# Swaps on a nanobody against a bacterial glyoxalase-family protein

Our target is a bacterial protein of the glyoxalase/bleomycin resistance protein/dioxygenase family, and the sequence shown may be one domain of it. The family includes metal-dependent enzymes and proteins that bind antibiotics.

Target sequence: MLAIPTGSEPRARDFYGGLLGLTEQVKPPNLARRGGLWFTLGDRELHLGIDPEFRPARKAHVAILVPSLAELRAKLEAGRVRVWTDEPLPGMDRFYAEDPFGNRLEFLQPLAVPDR

The site combines two helical stretches, G17 to L20 and A70 to G79, with nearby loops and strands. Leucines and small residues make much of it greasy or flat, while E71 and K75 add opposite charges.

The binder is a nanobody, numbered sequentially along the chain.

Starting binder: QVQLQESGGGLVQAGGSLRLSCAAAGRSLSTYNTGWFRQAPGKEREFVGTMFAGVDGTYYADSVKGRFIISRDNAKNTVYLQMNSLKPEDTAVYYCAATRGLGLRSAGNVYWGQGTQVTVSS

Predicted structure:
Amino acid sequence: MLAIPTGSEPRARDFYGGLLGLTEQVKPPNLARRGGLWFTLGDRELHLGIDPEFRPARKAHVAILVPSLAELRAKLEAGRVRVWTDEPLPGMDRFYAEDPFGNRLEFLQPLAVPDR
Amino acid sequence: QVQLQESGGGLVQAGGSLRLSCAAAGRSLSTYNTGWFRQAPGKEREFVGTMFAGVDGTYYADSVKGRFIISRDNAKNTVYLQMNSLKPEDTAVYYCAATRGLGLRSAGNVYWGQGTQVTVSS
């Protein structure tokens, strides 16, 4: 799913577990020796794998549907996370954010949400 | 599991102030996004504001921005809503809420208090 640098699990926990509030999953014992972290993301999982030659992907990124984009954006900005926008996506509001390692995240909300 | 109990509601004249409290039991609120919703008779429950878990920041609905202030006392495990310059349209049952995850209005389990009535007379 996403790659992270060797030894970066504490920083990843602070961002994904702490700031984003995702629930960390216990890895199966046979996979725990590889390092990395698993988090719950709605009815799916977000897997962070160790890559000793880590480079952020240039195009690939995770897209996450959220109920309140404005609230999340305010929280990420308060945490000094880099956020930005790009070309409008029809029927969706969205913004991008960067995790501590340079991985791009996309957060989306359907435009018909009651807050507007 | 988090149990929330609001207090401090009552009758106040327009232009007045009131402070609501939301005491938590079970878990520390410092790890939760916490905040307030309200519901006036015949209306849908409305978001008022949130104080974020893990970062120093708040987010308010436009209708209360500049008049309402959310704060937290970690030693008492309590979140507050200071309501200033109250208007008759602020009349509602006020609910404390707490959740983990991406924000108070993000998906997932939300813990709710029982509500406390605020009535603003003209």
């Amino acid at each position: 799913m996403l790659a992270i640098p060797t030894g970066s699990e504490p920083r990843a926990r602070d961002f994904y577990g702490g700031l984003l509030g995702l629930t960390e999953q216990v890895k199966p014992p046979n996979l725990a020796r590889r390092g990395g972290l698993w988090f719950t993301l709605g009815d799916r999982e977000l897997h962070l794998g160790i890559d000793p030659e880590f480079r952020p992907a240039r195009k690939a990124h995770v897209a996450i549907l959220v109920p309140s984009l404005a609230e999340l954006r305010a929280k990420l900005e308060a945490g000094r996370v880099r956020v930005w926008t790009d070309e409008p996506l029809p029927g969706m509001d969205r913004f991008y954010a960067e995790d501590p390692f340079g991985n791009r995240l996309e957060f989306l909300q359907p435009l018909a949400v009651p807050d507007r | 599991q988090v149990q929330l109990q609001e207090s401090g509601g009552g009758l106040v004249q327009a232009g007045g102030s009131l402070r609501l409290s939301c005491a938590a039991a079970g878990r520390s609120l410092s790890t939760y996004n916490t905040g307030w919703f309200r519901q006036a008779p015949g209306k849908e429950r409305e978001f008022v504001g949130t104080m974020f878990a893990g970062v120093d920041g708040t987010y308010y609905a436009d209708s209360v921005k500049g008049r309402f202030i959310i704060s937290r006392d970690n030693a008492k495990n309590t979140v507050y809503l200071q309501m200033n310059s109250l208007k008759p349209e602020d009349t509602a049952v006020y609910y404390c809420a707490a959740t983990r995850g991406l924000g108070l209005r993000s998906a997932g389990n939300v813990y709710w208090g029982q509500g406390t009535q605020v009535t603003v007379s003209s």

At the start, its CDR2 lies along the second helix, and its CDR3 reaches L20, L22, S68 and E71. Structures and outcomes alike are computed, not measured. Each trial changes the best design so far, and we can guess each result before hearing it.

## G103→T

We begin in CDR3, where the binder's G103 comes only marginally near the target's E71. The swap gives this position a side chain.

The predicted effect is positive, so T103 is carried forward. T103 now packs against E71 and L72 of the target. Nearby, the binder's L102 gains a backbone hydrogen bond to K75 but loses its packing on V66. A likely reason is that threonine offers a contact surface that glycine lacks.

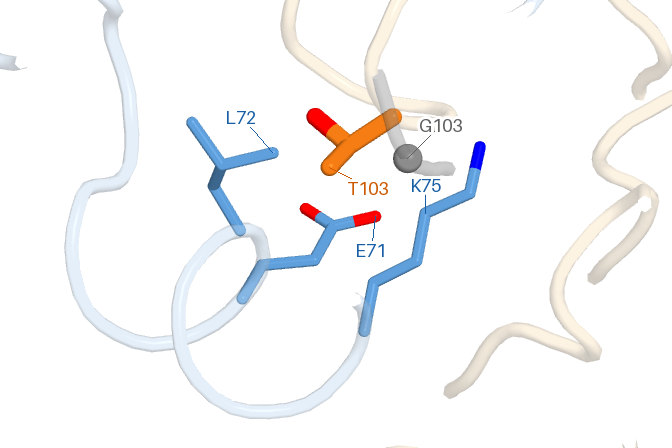
Close-up of G103→T, with the old side chain gray, the new one orange, and target residues E71, L72 and K75 blue. Throughout, dashed lines are the polar contacts of just the one model drawn; some don't hold up in repeat predictions, and the text doesn't count them.

## T50→V

In CDR2, the binder's T50 packs against the target's E71. Valine has a similar size but no hydroxyl.

This swap is disfavored by the calculation, and T50 stays. V50 still packs on E71, while the binder's R105 loses its own packing there. Perhaps a purely greasy side chain suits the charged E71 less well than threonine does.

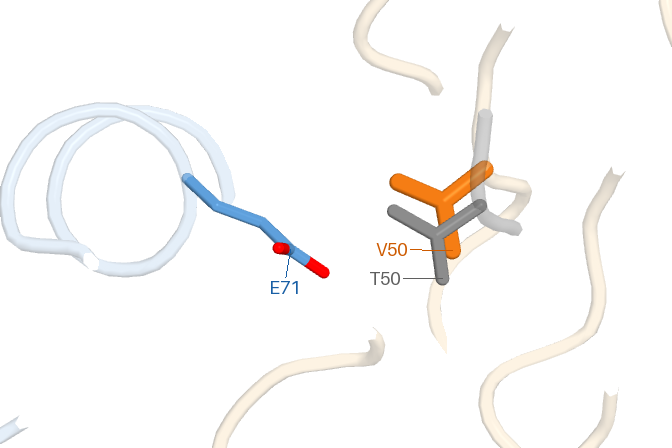
Close-up of T50→V beside target residue E71.

## V55→T

The binder's V55, also in CDR2, packs on L19, A78 and G79 of the target. Here the swap runs the other way, from greasy to polar.

The predicted effect is neutral, and the best design so far keeps V55. T55 holds on to A78 alone. The two side chains are close in size, which may be why the calculation hardly separates them, despite the lost packing.

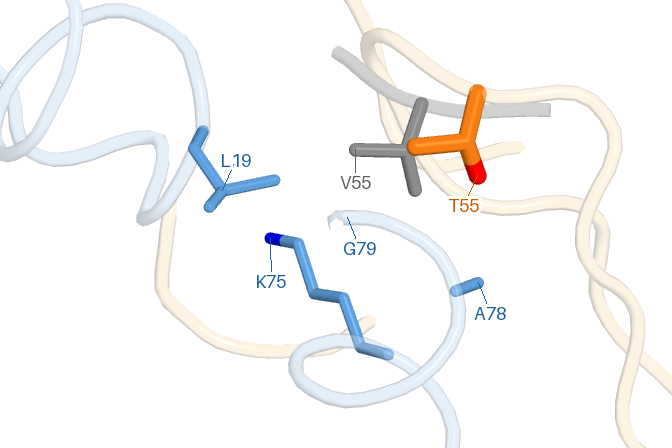
Close-up of V55→T with target residues L19, K75, A78 and G79.

## L102→V

Back in CDR3, the binder's L102 packs on the target's L20, L22 and L72. Its backbone also hydrogen-bonds with the backbone of L20 and to K75. Valine is greasy too, but shorter.

The predicted effect is strongly negative, and L102 stays. The model gives no reliable placement for V102, so its new contacts can't be read. The shorter side chain probably fills this greasy patch less well.

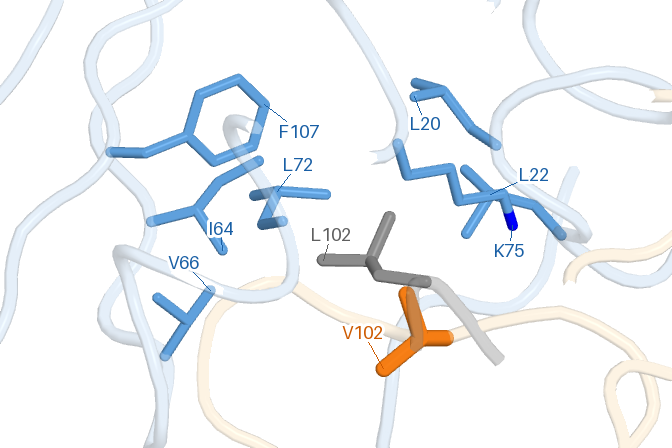
Close-up of L102→V, the variant laid onto the earlier design's pose, with target residues including L20, L22, L72 and K75.

## T99→N

The binder's T99 sits early in CDR3 and has no steady contact with the target. Asparagine is polar as well, with an amide in place of the hydroxyl.

The calculation favors this swap, and N99 joins the best design so far. N99 makes no steady contact either. Elsewhere, the binder's L102 gains packing on L41, while R105 loses packing on E71 and S106 loses packing on P67. These mixed changes don't explain the gain.

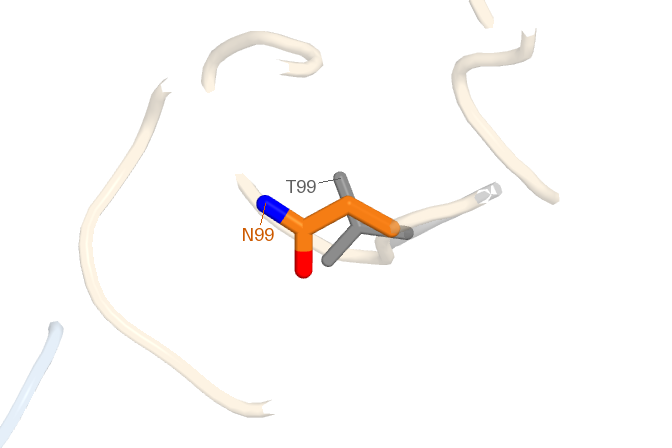
Close-up of T99→N, where no target residue is close enough to be drawn.

## L104→Q

The binder's L104, in CDR3, makes a backbone hydrogen bond to the target's E71. The swap replaces a greasy side chain with a polar one.

It is strongly disfavored by the calculation, so L104 remains. Q104 has no dependable predicted position. Since the recorded bond comes from the backbone, the contacts alone don't say why the leucine side chain matters so much.

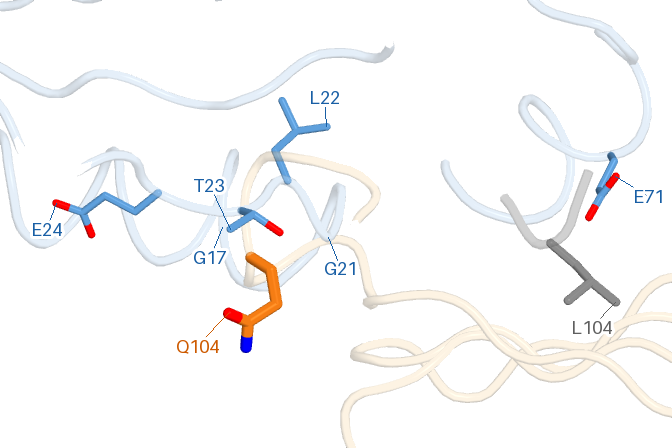
Close-up of L104→Q, the variant laid onto the earlier design's pose, with target residues including G21, L22 and E71.

## Y59→N

In CDR2, the binder's Y59 packs on A70 and E71 of the target. Asparagine is much smaller and has no ring.

The predicted effect is negative, and by a large margin; Y59 stays. N59 is left with only a marginal approach to E71. The binder's T103 gains a hydrogen bond to E71, but G101 loses its backbone pairing with G21, L102 its packing on L22, and R105 its salt bridge with D115. The missing aromatic surface is a plausible cause.

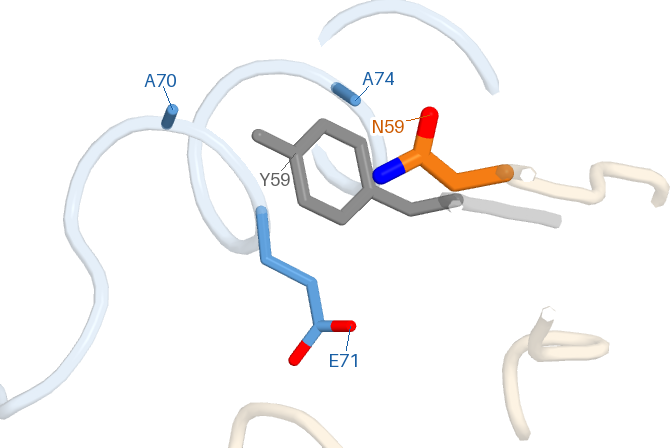
Close-up of Y59→N with target residues A70, E71 and A74.

## R100→W with L102→I

Two CDR3 swaps arrive together. The binder's R100 uses its side chain to hydrogen-bond to the target's L22 backbone and to T23. L102 packs on L20, L22, L41 and L72, with backbone bonds to L20 and K75.

The calculation strongly disfavors the pair, and neither swap is kept. W100 only skirts G21, L22 and T23. I102 keeps its earlier contacts except L41, while the binder's G101 loses backbone bonds to G21 and K75. Tryptophan lacks arginine's charge and much of its hydrogen-bonding capacity, which may contribute, but the trial can't separate the two swaps.

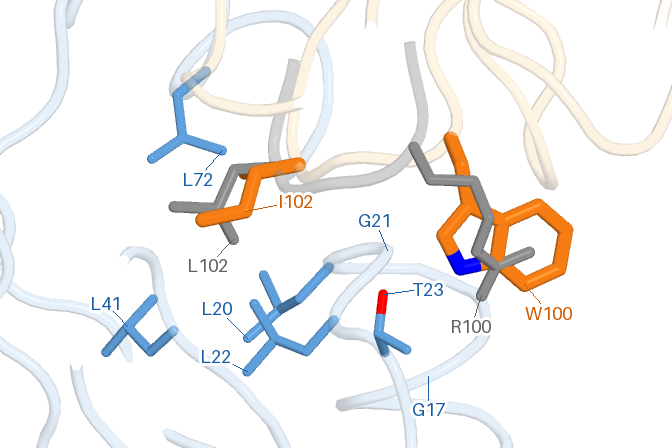
Close-up of R100→W and L102→I with target residues including L20, G21, L22, T23 and L41.

## T34→S with G54→N

The binder's T34, in CDR1, has no steady target contact. G54, in CDR2, comes only loosely near G18 and L19.

Together the swaps have a neutral predicted effect, and the best design so far is unchanged. S34 still touches nothing steadily. N54's side chain gains a hydrogen bond to the backbone of the target's G18, while the binder's G101 loses its backbone pairing with G21. The gain and the loss may offset each other.

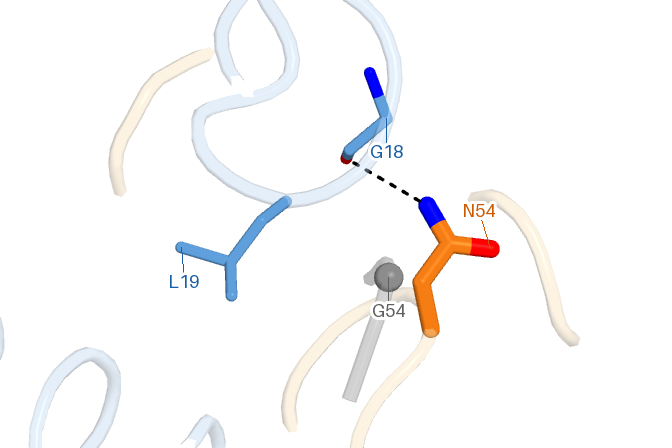
Close-up of G54→N from this paired trial, with target residues G18 and L19.

## G54→N alone

Now the CDR2 swap is tested by itself, from the same loose approach to G18 and L19.

Again the calculation sees no real difference, and G54 stays. N54 hydrogen-bonds to the backbone of G18 and packs on it, while the binder's L102 loses packing on L72. The polar side chain finds a partner, but that bond appears to add little overall.

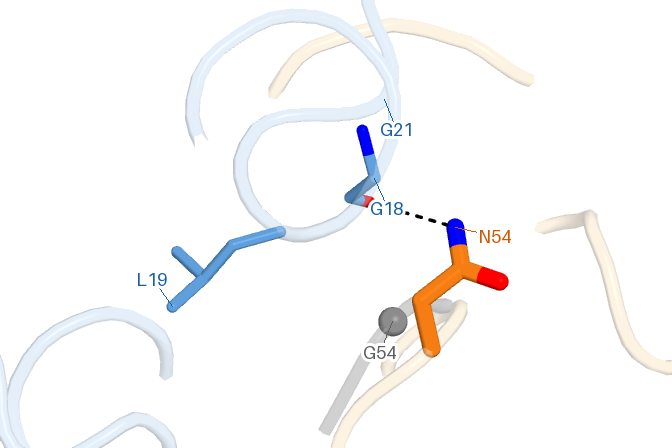
Close-up of G54→N on its own, with target residues G18, L19 and G21.

## T31→I with A53→G

The binder's T31, in CDR1, has no steady target contact, and A53, in CDR2, lies only marginally near L19 and K75.

The pair is favored by the calculation, and both swaps are carried forward. I31 still makes no steady contact. G53 forms a backbone hydrogen bond to the target's K75, and the binder's R100 gains a side-chain bond to the backbone of G17, though R105 loses its salt bridge with D115. Glycine's small size may allow the closer approach at 53, but the gain belongs to the pair.

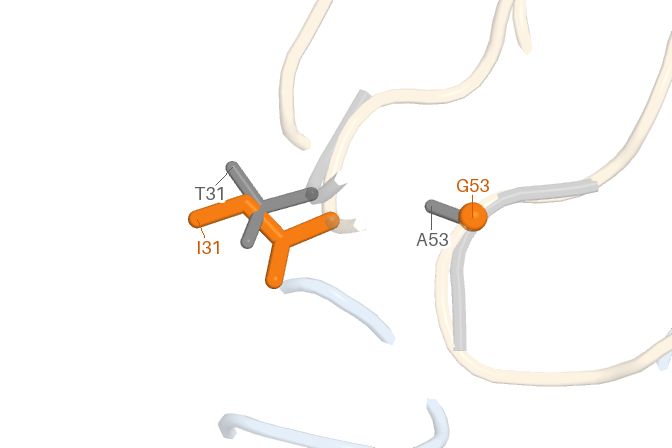
Close-up of T31→I and A53→G, where no target residue is close enough to be drawn.

## N33→H

In CDR1, the binder's N33 hydrogen-bonds to the target's K75. Histidine can also hydrogen-bond, but it is larger.

The predicted effect is negative, and N33 stays. H33 keeps the bond and adds packing on K75. However, the binder's G53 loses its backbone bond to K75, and R100 loses its bond to the L22 backbone. The bulkier ring may be crowding its neighbors.

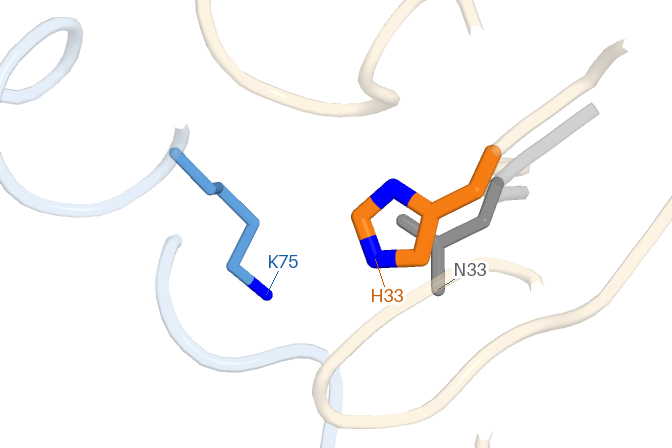
Close-up of N33→H with target residue K75.

## F52→I with L102→W

The binder's F52, in CDR2, packs on A74, K75 and A78 of the target. L102 packs on L20, L22, L41 and L72, with a backbone bond to K75. One swap removes a ring, and the other adds a large one.

The predicted effect is strongly negative, so F52 and L102 both stay. Neither new residue has a trustworthy modelled position. Tryptophan may be too large for the leucine's place, and isoleucine lacks phenylalanine's ring, but the trial can't apportion the loss.

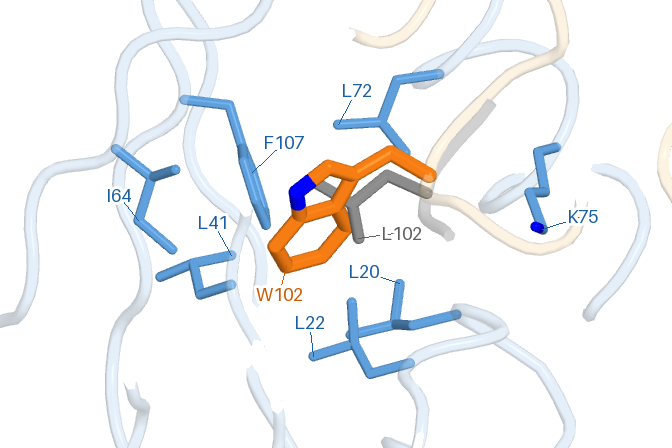
Close-up of L102→W with target residues including L20, L22, L41 and L72.

## R105→Q

The binder's R105, in CDR3, hydrogen-bonds to the target's S68 and forms a salt bridge with E71. Glutamine is polar but uncharged.

The swap comes out even in the calculation, and R105 stays. Q105 hydrogen-bonds to and packs on both S68 and E71, and adds a backbone bond to E71. Elsewhere, the binder's V55 loses packing on A78. Glutamine's hydrogen bonds may make up for the lost charge pairing.

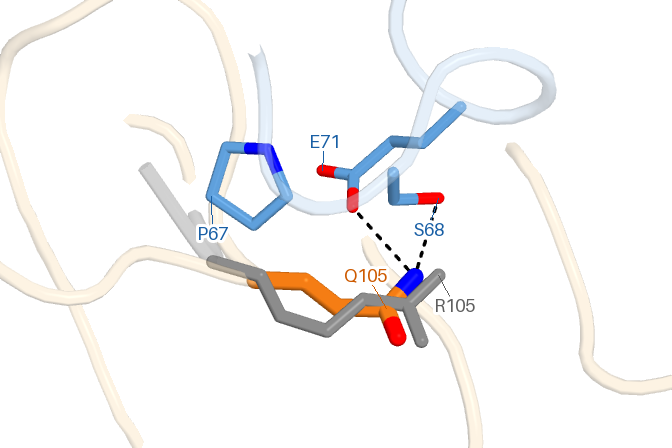
Close-up of R105→Q with target residues P67, S68 and E71.

## T103→F

We return to the binder's T103, which packs on E71 and L72. Phenylalanine is far larger and greasier.

The calculation disfavors it, and T103 stays. F103 spreads over V66, P67, S68, E71 and L72, and the binder's R105 gains packing on E71, yet L102 loses its packing on L72. The ring's bulk may disturb that neighbor, though the contacts don't fully explain the result.

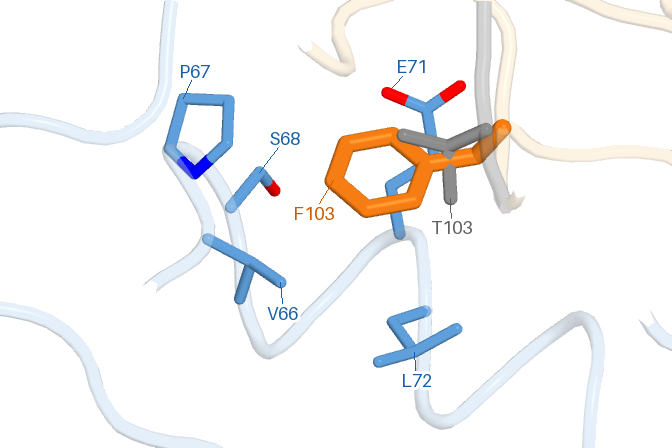
Close-up of T103→F with target residues V66, P67, S68, E71 and L72.

## G53→K

The binder's G53, in CDR2, makes a backbone hydrogen bond to the target's K75. Lysine adds a long, positively charged side chain.

The predicted effect is negative, and large; G53 stays. K53 has only marginal contact with G17, G18, G21 and K75. The binder's R100 loses its bonds to the G17 and L22 backbones, and G101 loses its pairing with G21. Bulk, and a positive charge near K75, are likely problems.

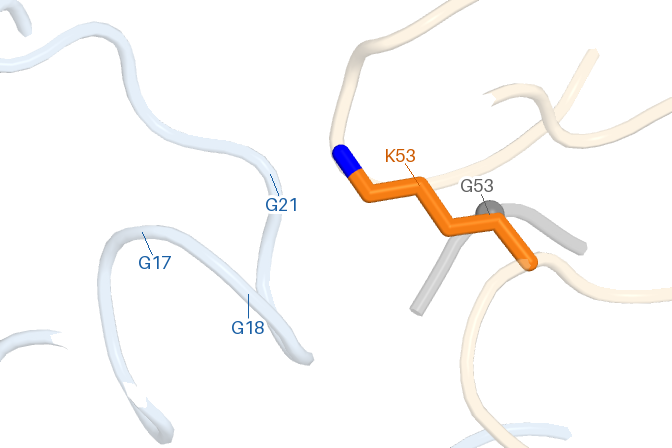
Close-up of G53→K with target residues G17, G18 and G21.

## The overall best design

The overall best design carries T31→I, A53→G, T99→N and G103→T. The calculation favors it over the starting binder by a large margin.

Final binder: QVQLQESGGGLVQAGGSLRLSCAAAGRSLSIYNTGWFRQAPGKEREFVGTMFGGVDGTYYADSVKGRFIISRDNAKNTVYLQMNSLKPEDTAVYYCAANRGLTLRSAGNVYWGQGTQVTVSS

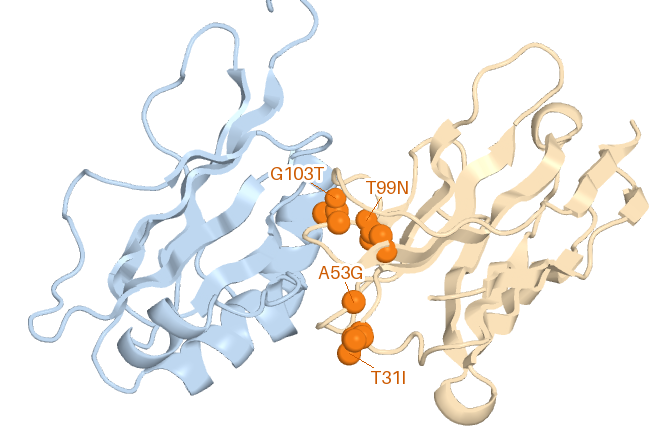
The whole final complex, with the target pale blue, the binder pale orange, and the side chains that differ from the start shown as orange spheres.

## What this target wants from a binder

The predictions favor a greasy CDR3 anchor on the target's leucine patch. Leucine at 102 is the clearest choice: valine alone fares much worse, while isoleucine and tryptophan fail only in company with other swaps. Leucine at 104 is also strongly preferred to glutamine, for reasons the contacts leave open.

Around E71, the predictions favor tyrosine at 59 and threonine at 50. Threonine at 103 does better than either glycine or phenylalanine, so a modest side chain seems best there. Position 105 accepts arginine or glutamine, both of which can hydrogen-bond to S68.

Near K75, asparagine at 33 is preferred to histidine. Glycine at 53 is strongly preferred to lysine, but its advantage over alanine is seen only alongside T31→I. Phenylalanine at 52 and arginine at 100 make useful-looking contacts, yet they are tested only in pairs, so their separate worth stays uncertain.

Some positions are forgiving: valine or threonine at 55, and glycine or asparagine at 54, come out about even. Asparagine at 99 helps without a visible contact to explain it.

What the predictions advise against is shortening the leucine at 102, removing the ring at 59, or putting bulk and positive charge at 53. They also show that a new contact is no guarantee of a better design, because neighboring contacts can be lost in exchange.